Substitutions in a nanobody against a Bacillota thioredoxin family protein

The target was a thioredoxin family protein from Bacillota, and the site on it was a patch where helices meet neighbouring loops.

Target sequence: MTFIMFAPGFFPHNKDRNYQRSDSSMKKTVTLLGVQGCPTCARLYARVREALESISGEIQVEKITAPEKIMEYNAGGLPAVIVDGNLKAVRRIPEVEELITWLT

The target's helices contributed Pro39, Thr40, Pro67, Glu68, Ile70, Met71 and Glu72 to the site. Its loops supplied Val35, Cys38, Asn74, the stretch from Gly76 to Pro79, and Arg91 and Arg92. The binder was a nanobody (VHH), examined as a ranked series of variants.

Starting nanobody: QVQLVESGGGLVQAGGSLRLSCAASGSSGIIEAMGWYRQAPGKQRELVAAIDRGGGTAYGDFVKGRFTISRGNAKNTVYLQMNSLSVEDTAVYYCAALERLNRDPYNIYWGQGTQVTVSS

A model of the two together, with the target as the first chain:
Amino acid sequence: MTFIMFAPGFFPHNKDRNYQRSDSSMKKTVTLLGVQGCPTCARLYARVREALESISGEIQVEKITAPEKIMEYNAGGLPAVIVDGNLKAVRRIPEVEELITWLT
Amino acid sequence: QVQLVESGGGLVQAGGSLRLSCAASGSSGIIEAMGWYRQAPGKQRELVAAIDRGGGTAYGDFVKGRFTISRGNAKNTVYLQMNSLSVEDTAVYYCAALERLNRDPYNIYWGQGTQVTVSS
């Protein structure tokens, strides 16, 4: 008796990170770029915390503060706000309403 | 206004090496990090390597240990040592710098780019 297992994963999509990334679009991630000793960056962090108080969903927040890692992002300056990989604001602090709009 | 001057690009055979250099001038503040990006025709610009004032480094995943970024003795100068080059490394390589004029806000500047061509 021979068992033949045909799994859908036979195709390259076993490493289907593209499909997983499409599914992950249902979970919002906000990435904040800024460095230590930057008052505008600190005010951005506070504004984001304020906006999150009005959002009932779970939001993944990432803070990137190492200057060499900030270079991984194609932002034109600091501070910067990135939502799900899309640059939303550079060198300014978005209003709470803007942040809520991007994160819901 | 920061100006970035790249050099060291050119034509090299696969398996070969190149060393890029970049010097930043005209800063009125502090250069917090410098690095290299690359862009091949039809592709998005991607990070190659970056180094901060403290020597912290970051590399693009495709580098896989083949390239090394370092700071030079001259102020605001960085080098990119590129070894084991393949045709997939063919691109325009751009120097970039993150400048802080004071504690708020920051600017990122780009060089004009230098062509690296790897032939088989």

Residues are numbered sequentially along each chain, without an antibody numbering scheme. At each step, a substitution was made in the best design so far, called the parent sequence, and the variant was compared with it. All structures and binding effects here were computed, and it would take experiments to confirm them.

Step 1. Ala50Glu, in the nanobody's CDR2, was predicted to weaken binding. It replaced a methyl group with a longer, negatively charged side chain. Neither the starting nanobody nor the variant could be placed reliably on the target, so no particular contact could be blamed. The starting design remained the parent sequence.

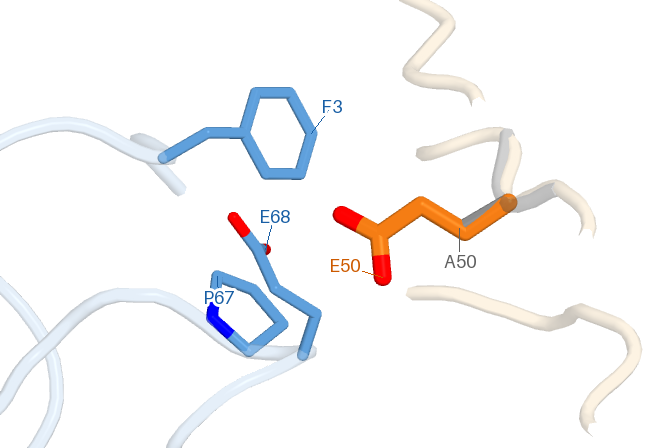
Ala50Glu with target Phe3, Pro67 and Glu68, the earlier binder laid onto the new pose, showing the old side chain in gray, the new one in orange and target residues in blue. Only one of the repeated predictions is pictured each time, with dashes for its possible hydrogen bonds; the discussion ignores those that don't recur across predictions.

Step 2. Tyr106Ala, in CDR3, left predicted binding about the same. Removing an entire phenol ring is a large chemical change, but the pose was uncertain with or without it. The result therefore said little about what the tyrosine might do in a well-defined complex, and the substitution was not kept.

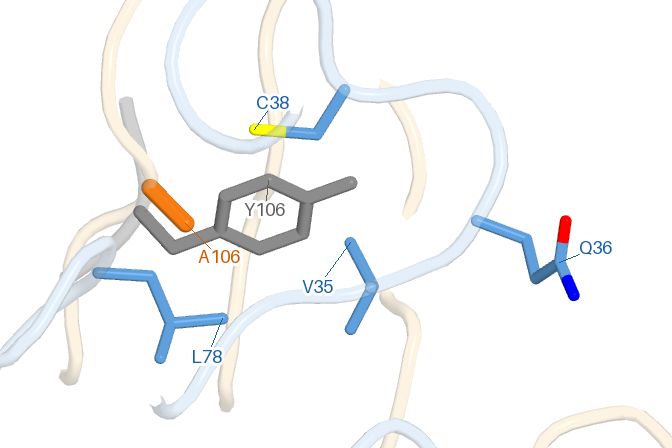
The binder's Tyr106Ala substitution with target Val35, Gln36, Cys38 and Leu78.

Step 3. Ala50Lys put a positive charge in CDR2 and was predicted to weaken binding. Again there was no dependable pose to inspect. Since glutamate and lysine both did worse than alanine, the likelier problem was added bulk or charge of either sign at this position. Ala50 stayed.

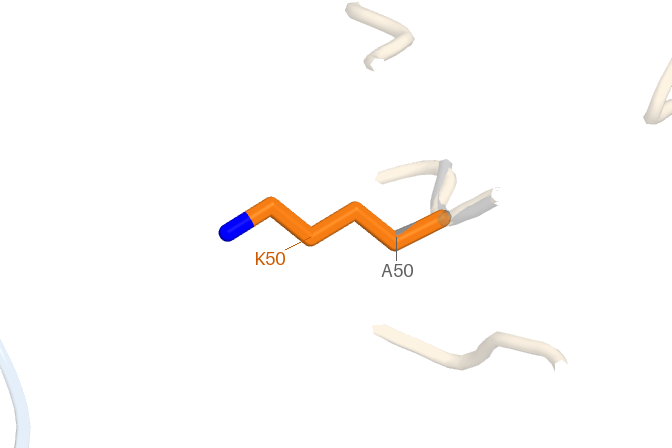
Ala50Lys, with the earlier binder laid onto the new pose and no target residue near enough to be drawn.

Step 4. With Ala58His, further along CDR2, predicted binding was essentially unchanged. The imidazole ring offered more surface and the capacity for hydrogen bonding, yet the nanobody's placement remained unresolved. The parent sequence kept its alanine.

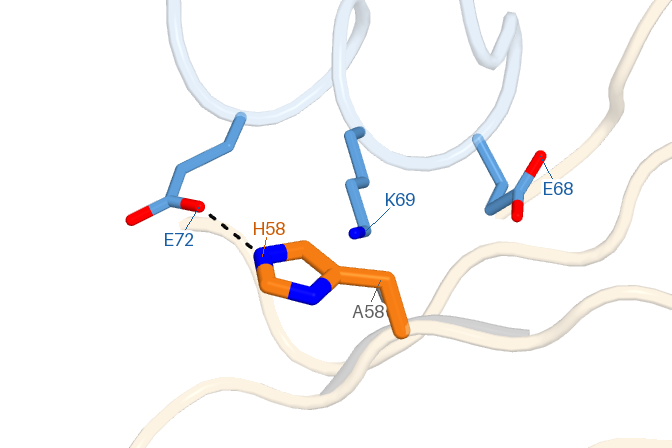
The binder's Ala58His substitution beside target Glu68, Lys69 and Glu72.

Step 5. Gly56Arg, also in CDR2, made no appreciable difference to predicted binding. It traded glycine's backbone freedom for a long, positively charged side chain. Neither version gave a trustworthy complex in which to judge that trade, and the glycine was retained.

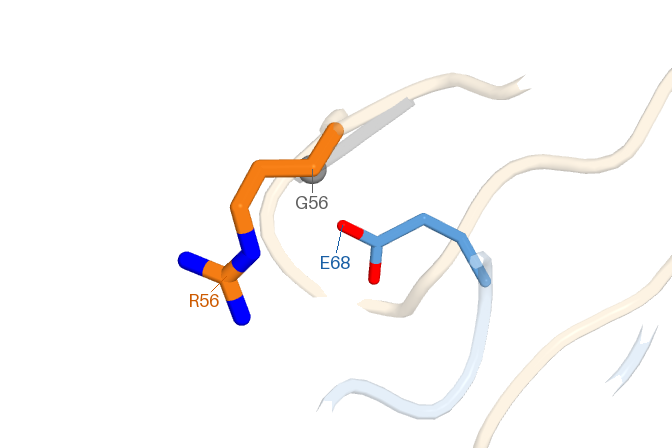
Gly56Arg in the binder, drawn with target Glu68.

Step 6. Leu98Phe, near the start of CDR3, was predicted to weaken binding. The side chain stayed hydrophobic but became larger, flatter and more rigid. That suggested a problem of size or shape, although the uncertain poses of both designs allowed no specific clash to be identified. Leucine stayed in the parent sequence.

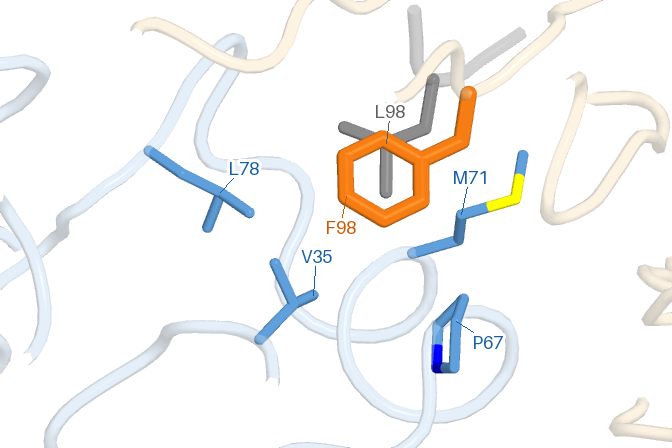
The binder's Leu98Phe substitution among target Val35, Pro67, Met71 and Leu78.

Step 7. Ile108Thr, late in CDR3, was predicted to leave binding much as it was. Threonine preserved the branching at the beta carbon while making the side chain smaller and more polar. No contacts could be assigned with confidence before or after, and the substitution was set aside.

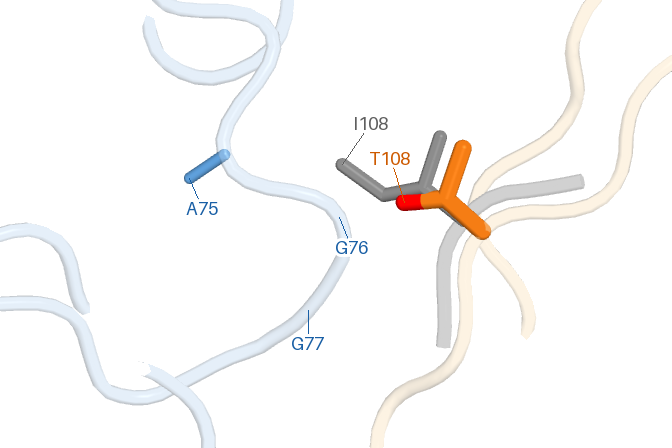
Ile108Thr in the binder, alongside target Ala75, Gly76 and Gly77.

Step 8. For Gly35Lys, at the end of CDR1, the prediction was weaker binding. This position normally lies in a beta strand of the nanobody, where a long charged side chain might crowd its neighbours. With no settled pose for either design, that explanation remained a guess. Gly35 was kept.

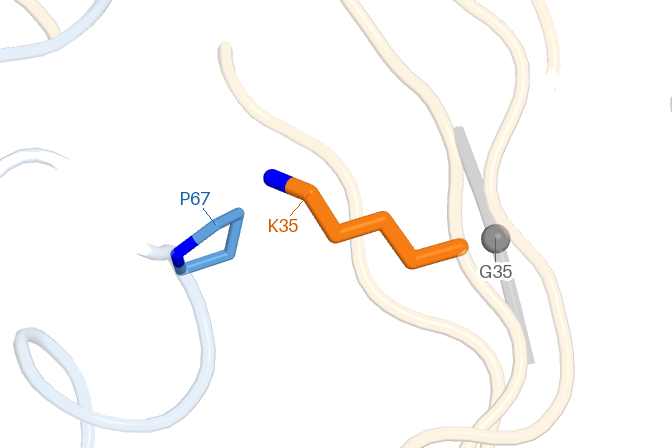
Gly35Lys with target Pro67, the earlier binder superposed on the new pose.

Step 9. Leu98Trp brought an indole ring into CDR3 and was predicted to weaken binding. The complex was poorly defined both before and after. Taken with the phenylalanine result, this suggested that the position suited a branched aliphatic side chain better than a bulky aromatic one. The parent sequence was unchanged.

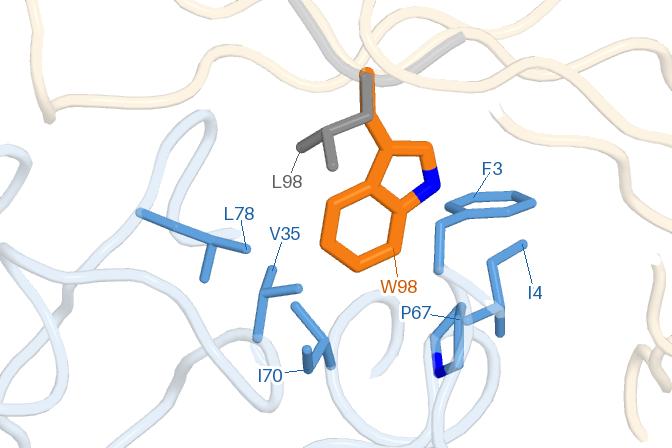
Leu98Trp with target Phe3, Ile4, Val35, Pro67, Ile70 and Leu78, the earlier binder laid onto the new pose.

Step 10. Ile51Arg, in CDR2, had little effect on predicted binding. A hydrophobic side chain that usually tucks into the nanobody's own fold became a charged one, but neither design had a reliable pose to show why this mattered so little. The isoleucine remained.

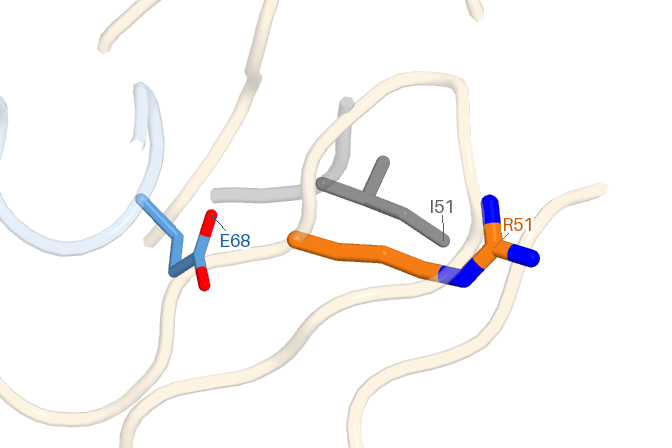
The binder's Ile51Arg substitution, shown with target Glu68.

Step 11. Ala33Thr, in CDR1, was predicted to strengthen binding greatly. The alanine design had lacked a dependable pose, whereas the variant settled into a defined one, with Thr33 resting against the target's Pro67 and Met71. Threonine adds a methyl and a hydroxyl close to the backbone, and this small gain in volume plausibly let it meet the nonpolar face of that helix. No hydrogen bond to the target was assigned to it, which pointed toward a benefit of shape. The variant became the parent sequence.

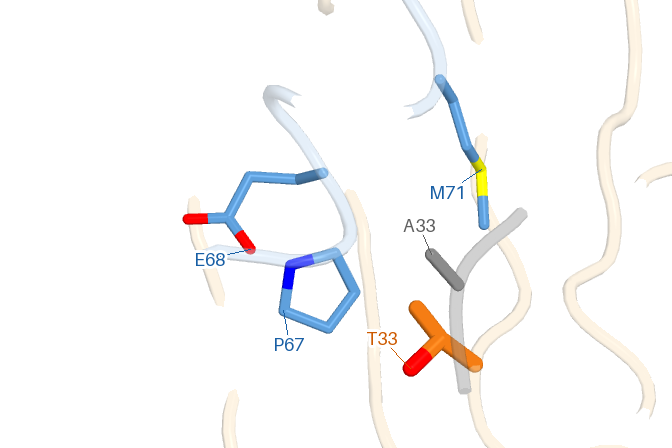
Ala33Thr in the binder, with target Pro67, Glu68 and Met71.

Step 12. Ile108Val, in CDR3 of the new parent sequence, was predicted to weaken binding. Ile108 had lain against the target's Gly76 and Gly77 and formed a backbone-to-backbone hydrogen bond with Gly76. Valine preserved both the bond and the packing at Gly76, but it touched target Met71 in place of Gly77. Glycines leave the main chain exposed for a side chain to cover, and the longer isoleucine may have covered this flat stretch better. Ile108 was retained.

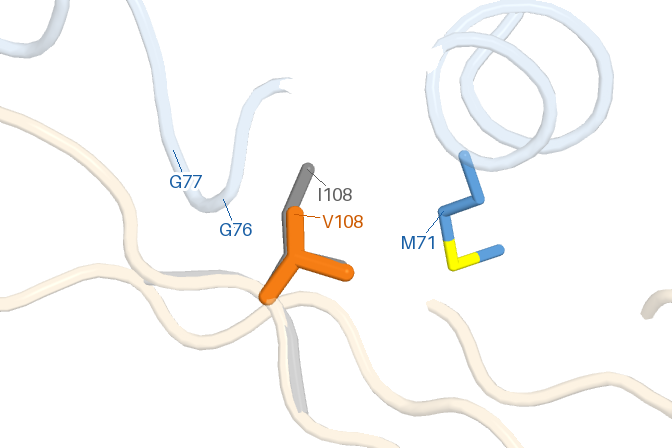
Ile108Val with target Met71, Gly76 and Gly77, the earlier binder overlaid on the new pose.

Step 13. Leu98Trp, this time with Thr33 present, was predicted to weaken binding severely. In the parent sequence, this CDR3 leucine contacted the target's Pro67 and Leu78, bridging a helix and a loop. With tryptophan, the nanobody could no longer be placed reliably. The simplest inference was that the space was too tight for a large ring, which also fitted both earlier aromatic substitutions here. The variant was dropped.

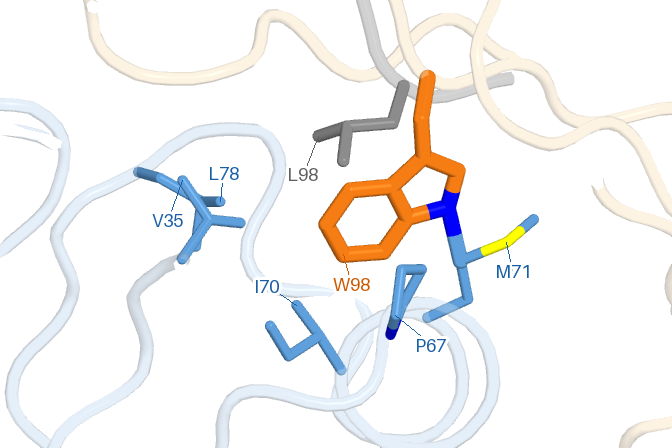
The binder's Leu98Trp substitution amid target Val35, Pro67, Ile70, Met71 and Leu78.

Step 14. Tyr106Val, in CDR3, weakened predicted binding. The tyrosine had packed against the target's Val35, Cys38 and Leu78 while sharing a main-chain hydrogen bond with Leu78. Valine kept the bond and the Leu78 packing but did not reach Val35 or Cys38. Nearby, the binder's Arg100 gained a hydrogen bond to the backbone of target Gln36, binder Asp104 shifted its packing from target Pro39 to Cys38, and binder Leu98 lost touch with target Leu78. The new contacts apparently did not make up for the ring's coverage of this hydrophobic patch, and Tyr106 stayed.

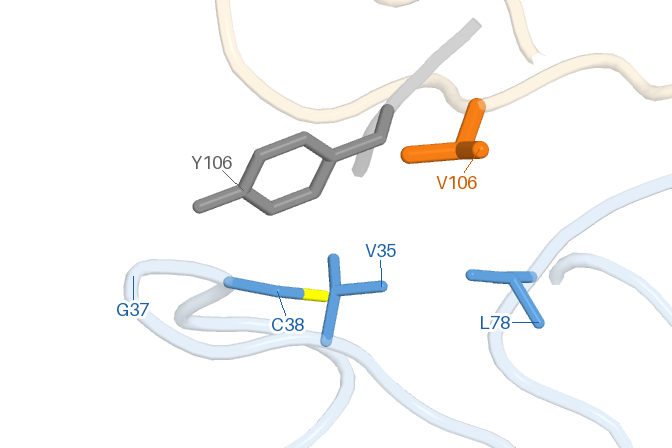
Tyr106Val in the binder, with target Val35, Gly37, Cys38 and Leu78.

Step 15. Tyr106Asn was predicted to weaken binding by a wide margin. Like valine, asparagine held on to the main-chain hydrogen bond and the packing with target Leu78, while giving up target Val35 and Cys38. Those contacts alone did not explain why the penalty was larger. A polar amide is costly to strip of water and may have suited the nonpolar surface even less than valine did. The parent sequence kept its tyrosine.

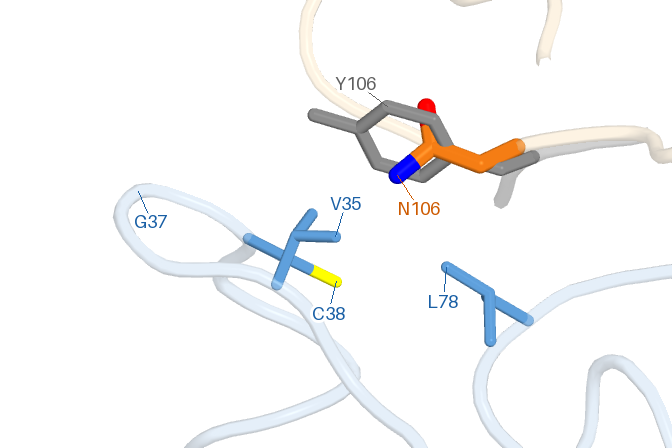
The binder's Tyr106Asn substitution beside target Val35, Gly37, Cys38 and Leu78.

Step 16. Asn107Gln lengthened the next CDR3 side chain by a methylene and was predicted to weaken binding. Both amides hydrogen-bonded to the target's Arg91, so no lost contact accounted for the result. Glutamine may have made the bond with poorer geometry, or paid more to immobilize its longer side chain. It was not carried forward.

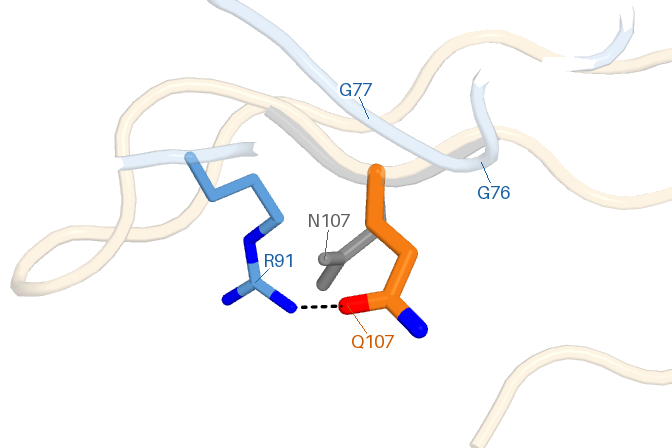
Asn107Gln in the binder, with target Gly76, Gly77 and Arg91.

Step 17. With Asn107Ser, binding was again predicted to weaken. The asparagine's hydrogen bond to target Arg91 disappeared, and the shorter serine only grazed that residue and the target's Gly76 and Gly77. Together with the glutamine result, this suggested that asparagine had enough reach to meet the arginine without excess length. Asn107 remained.

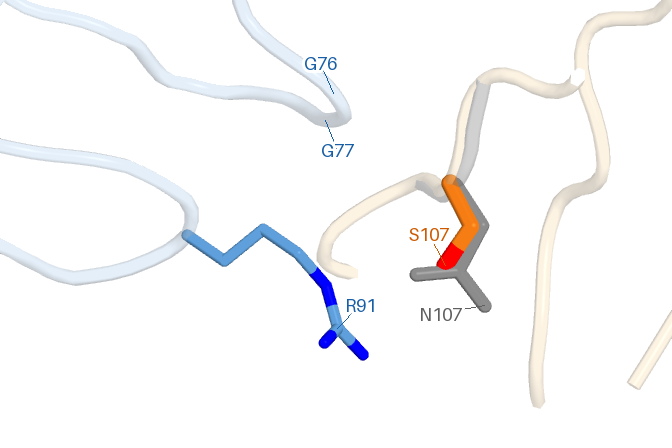
The binder's Asn107Ser substitution near target Gly76, Gly77 and Arg91.

Step 18. Pro105Met, in CDR3, was predicted to strengthen binding. Proline had packed against the target's Arg91, and methionine kept that contact while also reaching target Thr40. The hydrogen bonding changed as well: binder Asp104 lost its bonds to the side chain and backbone of Thr40, and the backbone of binder Arg103 bonded to that threonine instead. The long, flexible side chain may have fitted between the target residues better, or removing the proline ring may have let the loop adjust. The substitution did not separate these effects. Met105 joined Thr33 in the parent sequence.

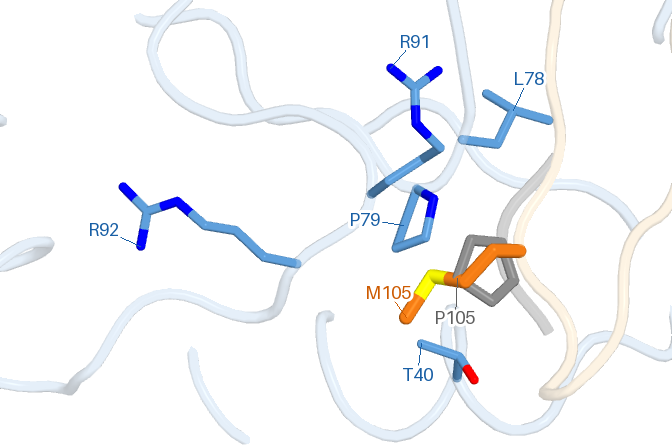
Pro105Met with target Thr40, Leu78, Pro79, Arg91 and Arg92, the earlier binder laid onto the new pose.

Step 19. Ala58Ser, in CDR2, left predicted binding about level. Alanine had rested against the target's Glu68, and serine kept that contact and added a hydrogen bond to it. Elsewhere, binder Met105 lost its packing against target Thr40. The gain and loss may have cancelled, or the new bond may have been worth little more than the bonds to water it replaced. The alanine was kept.

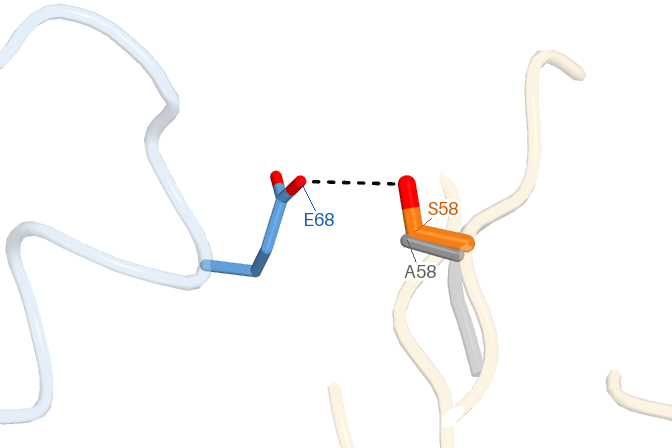
Ala58Ser in the binder, beside target Glu68.

The best design of the series was the one from step 18, carrying Ala33Thr and Pro105Met. It was predicted to bind far more strongly than the starting nanobody, and its interface was modelled with confidence.

Final nanobody: QVQLVESGGGLVQAGGSLRLSCAASGSSGIIETMGWYRQAPGKQRELVAAIDRGGGTAYGDFVKGRFTISRGNAKNTVYLQMNSLSVEDTAVYYCAALERLNRDMYNIYWGQGTQVTVSS

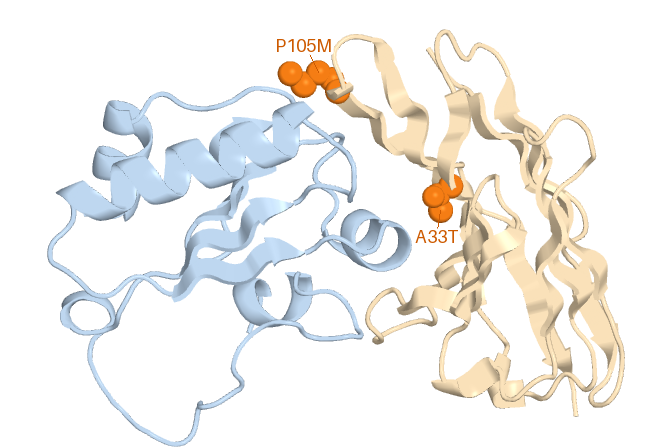
The whole final complex, with the target in pale blue, the binder in pale orange and the side chains that differ from the start as orange spheres.

Against the target helix bearing Pro67 and Met71, the predictions favored closely fitted packing. Threonine at binder position 33 gave the largest predicted gain, and leucine was preferred at position 98, between target Pro67 and Leu78. The nanobody's framework also met this helix, although those positions were never varied. Its Trp110 touched target Met71, its Leu47 touched target Glu68, and its Tyr37 lay against target Met71 and Glu72 while hydrogen-bonding to the Glu68 backbone. At binder position 58, alanine and serine served about equally well against target Glu68.

CDR3 carried the rest of the interface. There the predictions favored a flexible methionine at 105 to span target Thr40 and Arg91, and an aromatic tyrosine at 106 to cover target Val35, Cys38 and Leu78. They also favored the short amide of asparagine at 107 for target Arg91, and isoleucine at 108 over target Gly76 and Gly77. Main-chain hydrogen bonds from binder positions 106 and 108 tied this segment to the target loop, but variants that preserved those bonds still lost predicted binding when their side chains shrank.

The predictions argued against aromatic bulk at binder position 98, smaller side chains at 106 and 108, and a longer or shorter one at 107. With less structural support, they also disfavored charge at 50 and lysine at 35. Neutral results obtained without a defined pose were a poor guide to tolerance: positions 106 and 108 both seemed indifferent early on, yet once Thr33 was present, the predictions favored keeping the full tyrosine and isoleucine side chains against the target.